Interviewer: The target is a D-Ala-D-Ala carboxypeptidase family metallohydrolase from an unclassified Thalassobaculum.

Target sequence: MSLALPDPKSSVIPDWQWKNFTPDELRCKYTGLLVVVPDFMDKLQTLREILGFPFIISSGYRHRTHPAERNKAQPGTHAYGRAVDIQVYGVRALAIVEQARAFGFTGIGVSQPNGSDGPRFVHLDDMTAAEGYHAPRPALWTY

Starting minibinder sequence: QKNSYYISKKQLRRILKKIVKRLKRRYAKTPEDYKFYKKILKKLEKASRKQMIKLLLKVFEYRRKKRRSFSEKSKKKQ

Structure prediction before any mutation:
């Protein structure tokens, strides 16, 4: 049993509610399409306000045709519009990881290599097995 | 590096109250909604750190349920 993918939108998102984020930074970098899940965005906005530093979004929504998605047997969290990769390192990355579970995030991915060895980011998602998501949650992993 | 991310219980209360007040202002539509948010705000005044997080999660769940109910009405109207 699989969780159904939401329909993406290409147009302006009216009545934008999340003041520290923009639709454009969350759009699929490959297609320009966007899925916004308000429950996810509420958690993300709240965590941003509590921690008090900017979240630099390197990835938000990914359409199924995105190179990182199109060969997956089952859609990843970004294809549901319920994940972000936050470009962050050091104590700020630790702060995000420390607080993520308390604020309702269930998937935590960590990439913190040496500066020249690759990008430093933290992945957050709020998928659950109870909804039919195909991977275990809660989960912590590294890249 | 370390000090900028530890906030006191007092600071957490202040921020959470601000957030809940904003959500009430934006989303409360019915007497039931106003009663819910007023109750949360009252409880935040004396809540422990752990209780404050639980209250916030209750607000998120309340909003999730209201959005699902609205979405189901919209689907039926299509």
């Amino acid at each position: 049993m699989s969780l159904a993918l939401p329909d993406p939108k290409s147009s302006v998102i009216p009545d934008w509610q999340w003041k520290n984020f923009t639709p454009d930074e969350l759009r699929c970098k490959y297609t320009g399409l966007l899925v916004v899940v308000p429950d996810f965005m509420d958690k993300l906005q709240t965590l941003r306000e509590i921690l008090g530093f900017p979240f630099i979004i390197s990835s938000g929504y990914r359409h199924r045709t995105h190179p990182a998605e199109r060969n997956k047997a089952q859609p990843g969290t970004h294809a549901y519009g319920r994940a972000v990769d936050i470009q962050v390192y050091g104590v700020r990355a630790l702060a995000i990881v420390e607080q993520a579970r308390a604020f309702g995030f269930t998937g935590i991915g960590v990439s913190q290599p040496n500066g020249s060895d690759g990008p430093r980011f933290v992945h957050l998602d709020d998928m659950t097995a109870a909804e039919g998501y195909h991977a275990p949650r809660p989960a912590l992993w590294t890249y | 590096q370390k000090n900028s991310y530890y906030i006191s219980k007092k600071q957490l209360r202040r921020i959470l109250k601000k957030i809940v007040k904003r959500l009430k202002r934006r989303y409360a539509k019915t007497p039931e909604d106003y009663k819910f948010y007023k109750k949360i705000l009252k409880k935040l005044e004396k809540a422990s750190r752990k209780q404050m997080i639980k209250l916030l999660l209750k607000v998120f769940e309340y909003r999730r349920k209201k959005r699902r109910s609205f979405s189901e009405k919209s689907k039926k109207k299509q």

Designer: All structures and binding outcomes here come from computer prediction rather than measurement.

Interviewer: What happens with Phe60→Tyr and Arg67→Lys, both in the binder's third helix?

Designer: The pair is computed to be unfavorable. Phe60 lies against the target's Asp42, Lys43 and Thr46; tyrosine stays there but meets Thr46 through a hydrogen bond. Arg67 touches the target's Pro38 and forms salt bridges with Asp39 and Asp42, whereas lysine keeps only the bridge to Asp39. The binder's Leu16 also loses contact with the target's Ile50. Either mutation could be responsible.

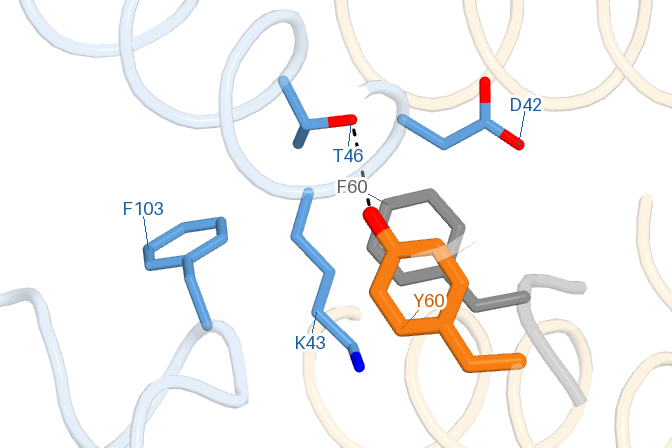
Phe60→Tyr beside the target's Asp42, Lys43, Thr46 and Phe103, with the old side chain gray, the new one orange and target residues blue. Here and below, any dashes link polar atoms that lie close in one sampled model; a bond that most other predictions lack is treated as absent in the text.

Interviewer: And Arg67→Lys by itself?

Designer: That is also expected to be a weaker binder, and the model cannot place it reliably on the target. Positive charge alone seems insufficient. Arginine's broad guanidinium group can probably span the target's Asp39 and Asp42 better than lysine's amine can.

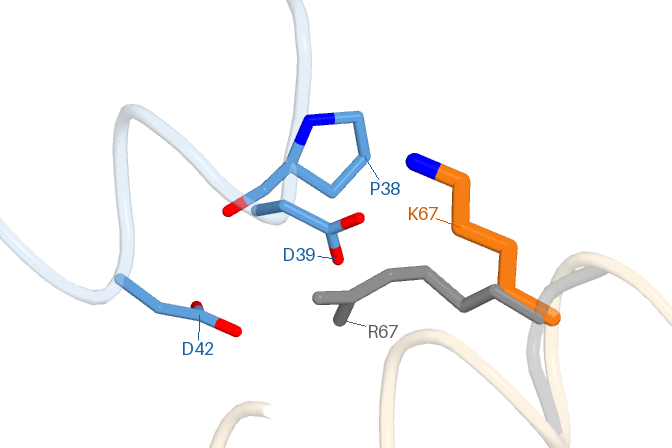
Arg67→Lys, overlaid on the parent's pose, with the target's Pro38, Asp39 and Asp42.

Interviewer: What about Ile53→Met with Phe60→Asn, in the same helix?

Designer: This candidate is computed to be unfavorable, with an uncertain binding position. In the parent sequence, the best design so far, Ile53 rests against the target's Ala102 and Phe103. Methionine is more flexible, while asparagine replaces the ring at 60 with a small polar group. Both could loosen the packing, but their effects can't be separated here.

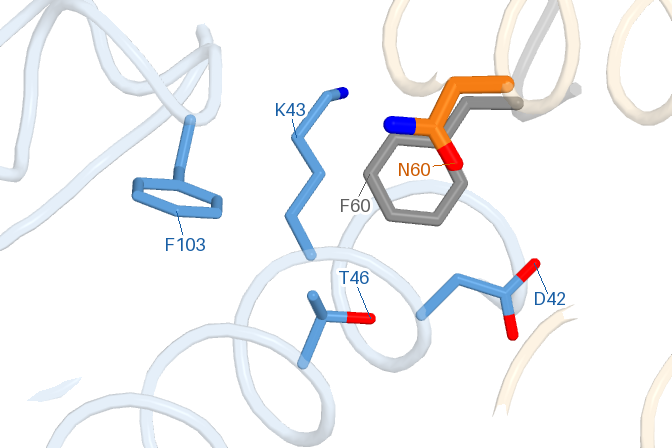
Phe60→Asn, overlaid on the parent's pose, with the target's Asp42, Lys43, Thr46 and Phe103.

Interviewer: In the binder's first helix, how do Leu12→Asn and Arg22→Glu fare?

Designer: Together they are expected to give a much weaker binder, and no dependable arrangement emerges. Leu12 covers the target's hydrophobic Ile50, a poor partner for asparagine. Arg22 forms a salt bridge with the target's Glu49 while sitting near its Lys19. Glutamate might suit that lysine but would repel Glu49. Either change could account for the loss.

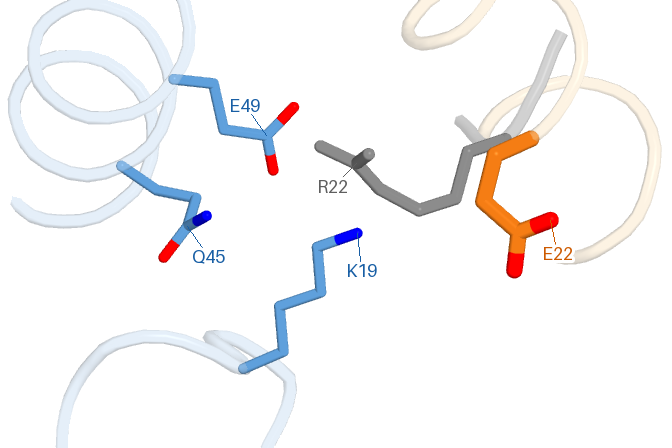
Arg22→Glu near the target's Lys19, Gln45 and Glu49.

Interviewer: What does Ile19→Ser do in that helix?

Designer: It is computed to be unfavorable. Ile19 sits against the target's Thr46 and Glu49, whose side chains offer carbon surface despite their polar groups. The variant's placement is uncertain, but serine is probably too small and polar to cover that surface.

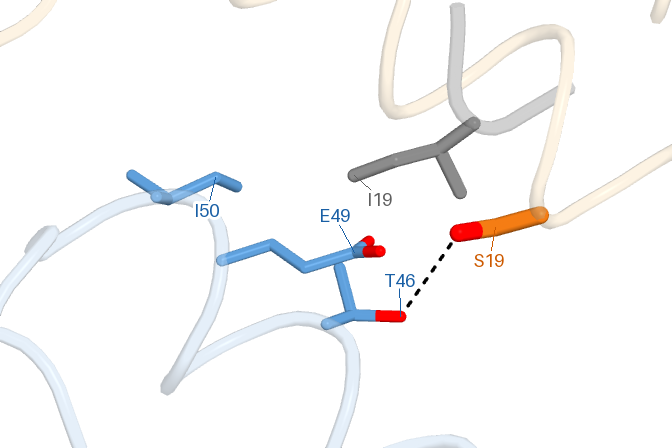
Ile19→Ser with the target's Thr46, Glu49 and Ile50.

Interviewer: And Leu23→Tyr, one helical turn along?

Designer: That is expected to be a much stronger binder. Leucine has no consistent contact with the target, whereas tyrosine reaches its Asp42, leaning against it and forming a hydrogen bond. The extra length and the hydroxyl plausibly bring an idle position into the interface. The binder's Ile15 also gains contact with the target's Glu49, while Arg67 loses its packing against Asp39 but keeps the salt bridge. This becomes the parent sequence.

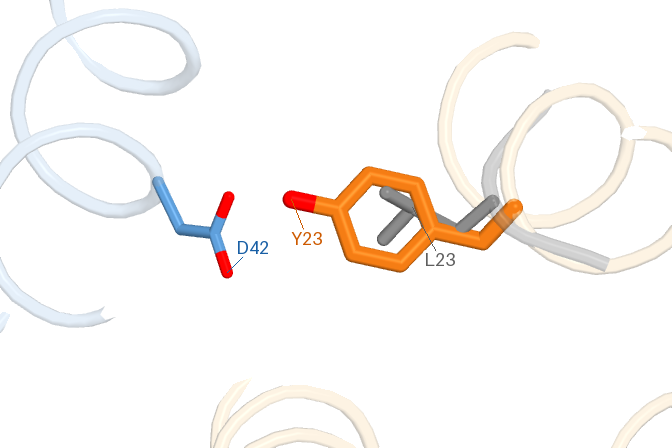
Leu23→Tyr with the target's Asp42.

Interviewer: On that parent, what comes of Leu12→Phe with Phe60→Ile?

Designer: The combination is computed to be strongly unfavorable and cannot be positioned with confidence. Both sites stay hydrophobic, so shape may matter. Phenylalanine could crowd the target's Ile50, or isoleucine could cover Asp42, Lys43 and Thr46 less well than a flat ring does.

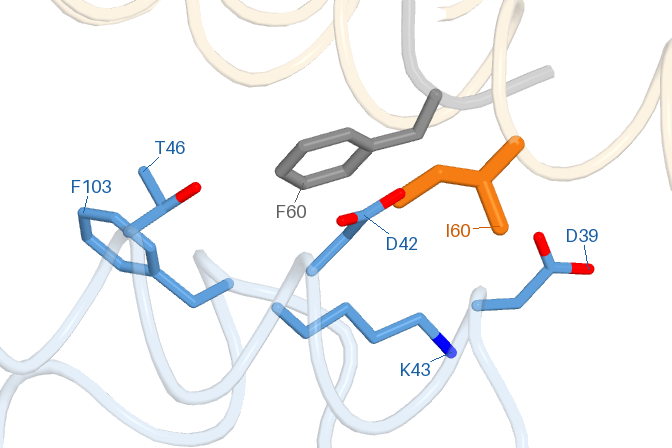
Phe60→Ile among the target's Asp39, Asp42, Lys43, Thr46 and Phe103.

Interviewer: How does Ile19→Lys compare?

Designer: It is expected to be a much weaker binder. The new contacts look attractive: lysine still touches the target's Thr46, hydrogen-bonds to it and forms a salt bridge with Glu49. However, the binder's Ile15 loses contact with Glu49 and Tyr23 stops resting against Asp42, though Leu57 gains contact with the target's Phe103. I infer that the polar bonds don't repay the loss of isoleucine's snug nonpolar fit.

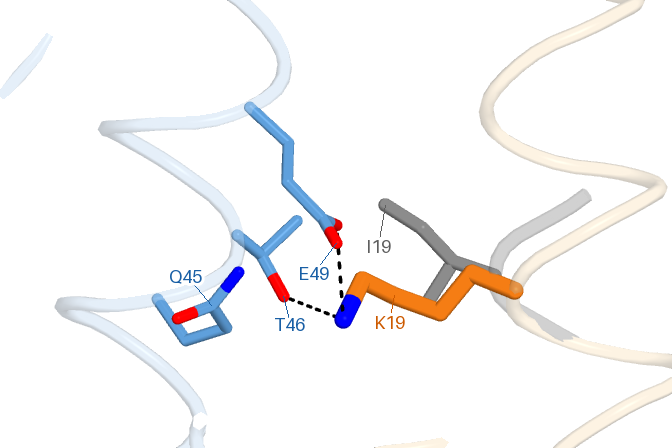
Ile19→Lys with the target's Gln45, Thr46 and Glu49.

Interviewer: What about Ile19→Val?

Designer: Even this small change is computed to be strongly unfavorable. Valine, one carbon smaller, touches the target's Thr46 but no longer reaches Glu49. The binder's Tyr27 and Phe60 also lose their packing against the target's Gln17 and Asp42, respectively. Position 19 appears to need reach as well as hydrophobicity.

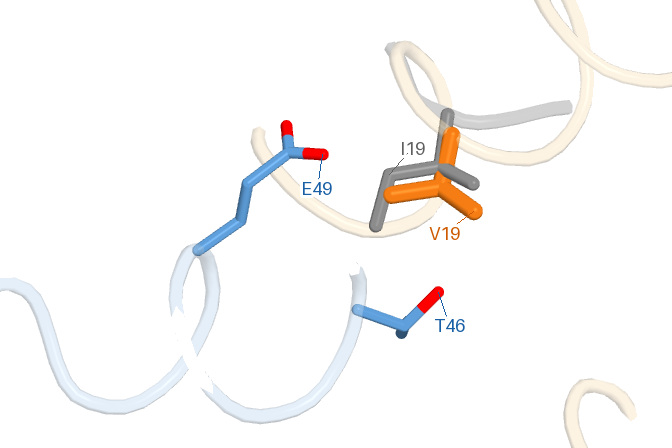
Ile19→Val with the target's Thr46 and Glu49.

Interviewer: And the same substitution a turn earlier, Ile15→Val?

Designer: That is computed to be about neutral. Valine preserves isoleucine's contacts with the target's Glu49 and Ile50, so the extra carbon seems dispensable here. The parent sequence keeps Ile15.

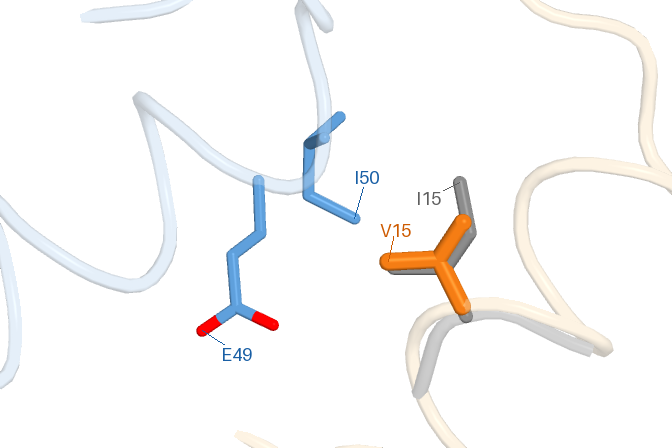
Ile15→Val with the target's Glu49 and Ile50.

Interviewer: What does Phe60→Asn do on its own?

Designer: The expected result is a much weaker binder, with no trustworthy placement. This isolates position 60. Although the target's Asp42, Lys43 and Thr46 are polar, the ring probably lies across their carbon portions, which asparagine cannot cover as well.

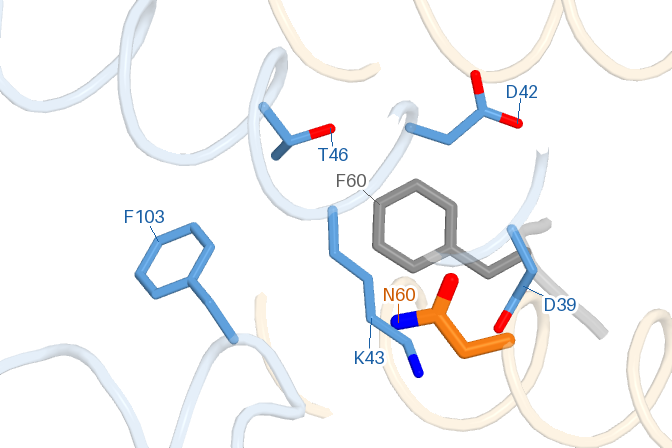
Phe60→Asn among the target's Asp39, Asp42, Lys43, Thr46 and Phe103.

Interviewer: How about Arg67→Tyr?

Designer: It is computed to be strongly unfavorable, and how it would sit is unclear. Tyrosine might touch the target's Pro38 as arginine does, but it cannot form salt bridges with Asp39 and Asp42. Taken with the lysine result, this suggests the site needs both arginine's charge and its shape.

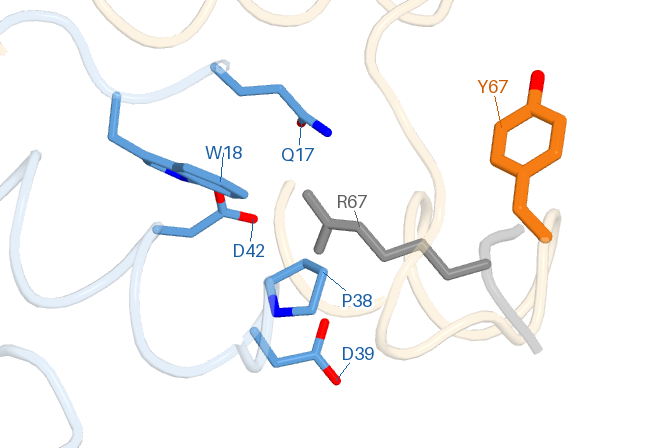
Arg67→Tyr, overlaid on the parent's pose, with the target's Gln17, Trp18, Pro38, Asp39 and Asp42.

Interviewer: What if Ile15→Val is combined with Leu56→Ile in the third helix?

Designer: That candidate is expected to be a stronger binder, and both mutations enter the parent sequence. Val15 again touches the target's Glu49 and Ile50. Leu56 contacts the target's Thr46 and Phe103, while isoleucine retains only Phe103. Since Val15 alone is neutral, the gain points to Ile56, alone or in concert with it. The contacts don't explain why.

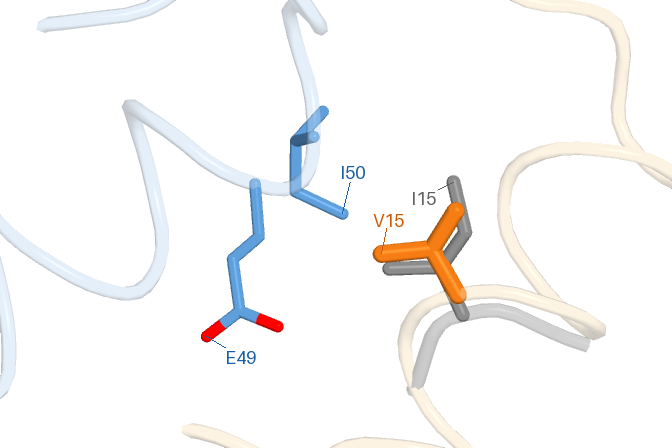
Ile15→Val with the target's Glu49 and Ile50.

Interviewer: What is the outcome of Ile19→Gln?

Designer: It is computed to be strongly unfavorable, leaving the binder's position in doubt. Glutamine is long enough for the target's Thr46 and Glu49, but it is flexible and polar. Serine, lysine, valine and glutamine all fit the idea that this spot needs a nonpolar side chain with isoleucine's reach.

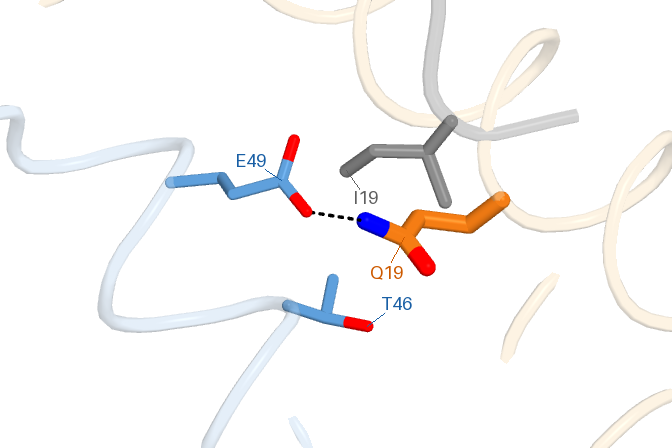
Ile19→Gln with the target's Thr46 and Glu49.

Interviewer: And Leu57→His, in the third helix?

Designer: A stronger binder is expected. Leucine only touches the target's Phe103. Histidine keeps that contact and adds a hydrogen bond to the backbone of Ala102, at the end of a target helix. A ring that can both pack and hydrogen-bond plausibly suits this edge, even though the binder's Ile56 loses contact with Phe103. His57 joins the parent sequence.

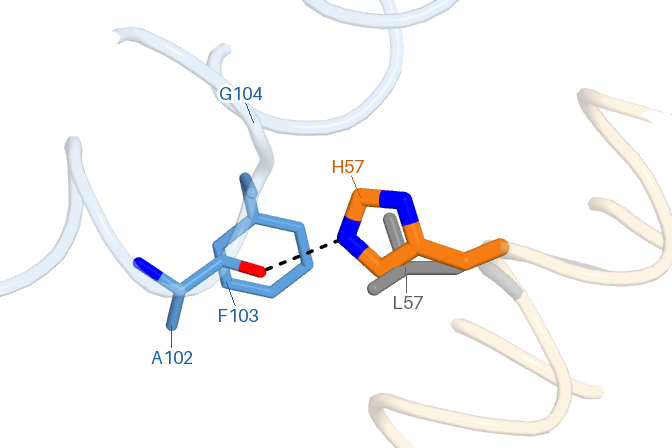
Leu57→His with the target's Ala102, Phe103 and Gly104.

Interviewer: What about Asn3→Ser, in the binder's opening loop, with Arg64→Lys in the third helix?

Designer: The pair is computed to be essentially neutral, so the parent stays. Asparagine and serine each merely graze the target's Val91. Lys64 still touches the target's Asp39, but loses both arginine's salt bridge to it and the close approach to the target's like-charged Lys43. Those effects may cancel.

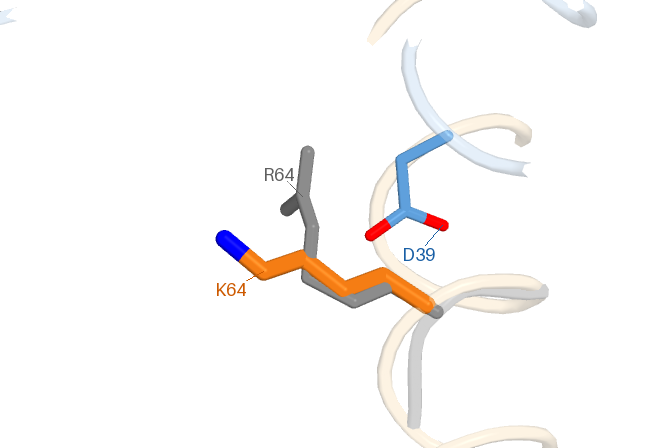
Arg64→Lys with the target's Asp39.

Interviewer: And Lys2→Leu, in that loop, with Arg64→Lys?

Designer: Binding is expected to be about the same, and neither mutation is kept. Lys2 only brushes the target's Val91, and leucine makes no lasting contact. Lys64 again lies against the target's Asp39 without a salt bridge. Arginine appears less important at 64 than at 67.

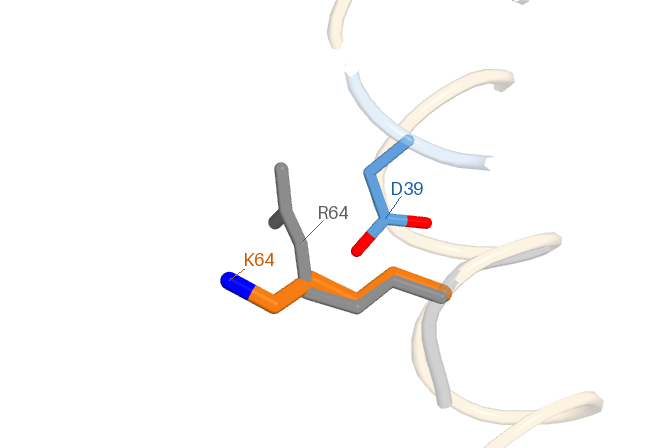
Arg64→Lys beside the target's Asp39.

Interviewer: Which design comes out best overall?

Designer: The one carrying Ile15→Val, Leu23→Tyr, Leu56→Ile and Leu57→His. It is expected to be a much stronger binder than the starting design, and its interface is predicted with confidence.

Final sequence: QKNSYYISKKQLRRVLKKIVKRYKRRYAKTPEDYKFYKKILKKLEKASRKQMIKLIHKVFEYRRKKRRSFSEKSKKKQ

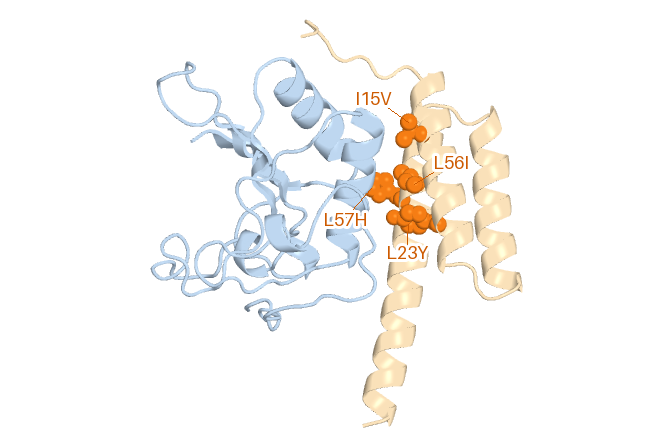
The whole final complex, with the target pale blue, the binder pale orange and side chains that differ from the start as orange spheres.

Interviewer: What does this target want from a binder?

Designer: The predictions favor close-fitting nonpolar side chains along the target helix running from Pro38 to Ile50. That means isoleucine at binder position 19 against Thr46 and Glu49, and phenylalanine at 60 across Asp42, Lys43 and Thr46. The binder's Leu12, Leu16 and either valine or isoleucine at 15 cover the target's Ile50, while its Ile53 meets Ala102 and Phe103. Isoleucine is favored at 56 alongside Val15, for unclear reasons.

Around that core, they favor well-placed polar groups: Tyr23 reaching the target's Asp42, His57 bonding to its Ala102 backbone, and Arg67 bridging its Asp39 and Asp42. The modelled interface also includes the binder's Tyr5 at the target's Phe53, Val91, Arg92 and Ala95, Arg22 at Glu49, and Arg26 and Tyr27 at Gln17, though no candidate changes these individually.

The predictions argue against shrinking position 19 or making it polar or charged, putting a small polar residue at 60, or replacing Arg67, even with lysine. Positions 2, 3 and 64 look more forgiving. An added hydrogen bond or salt bridge seems to help only when the core packing survives.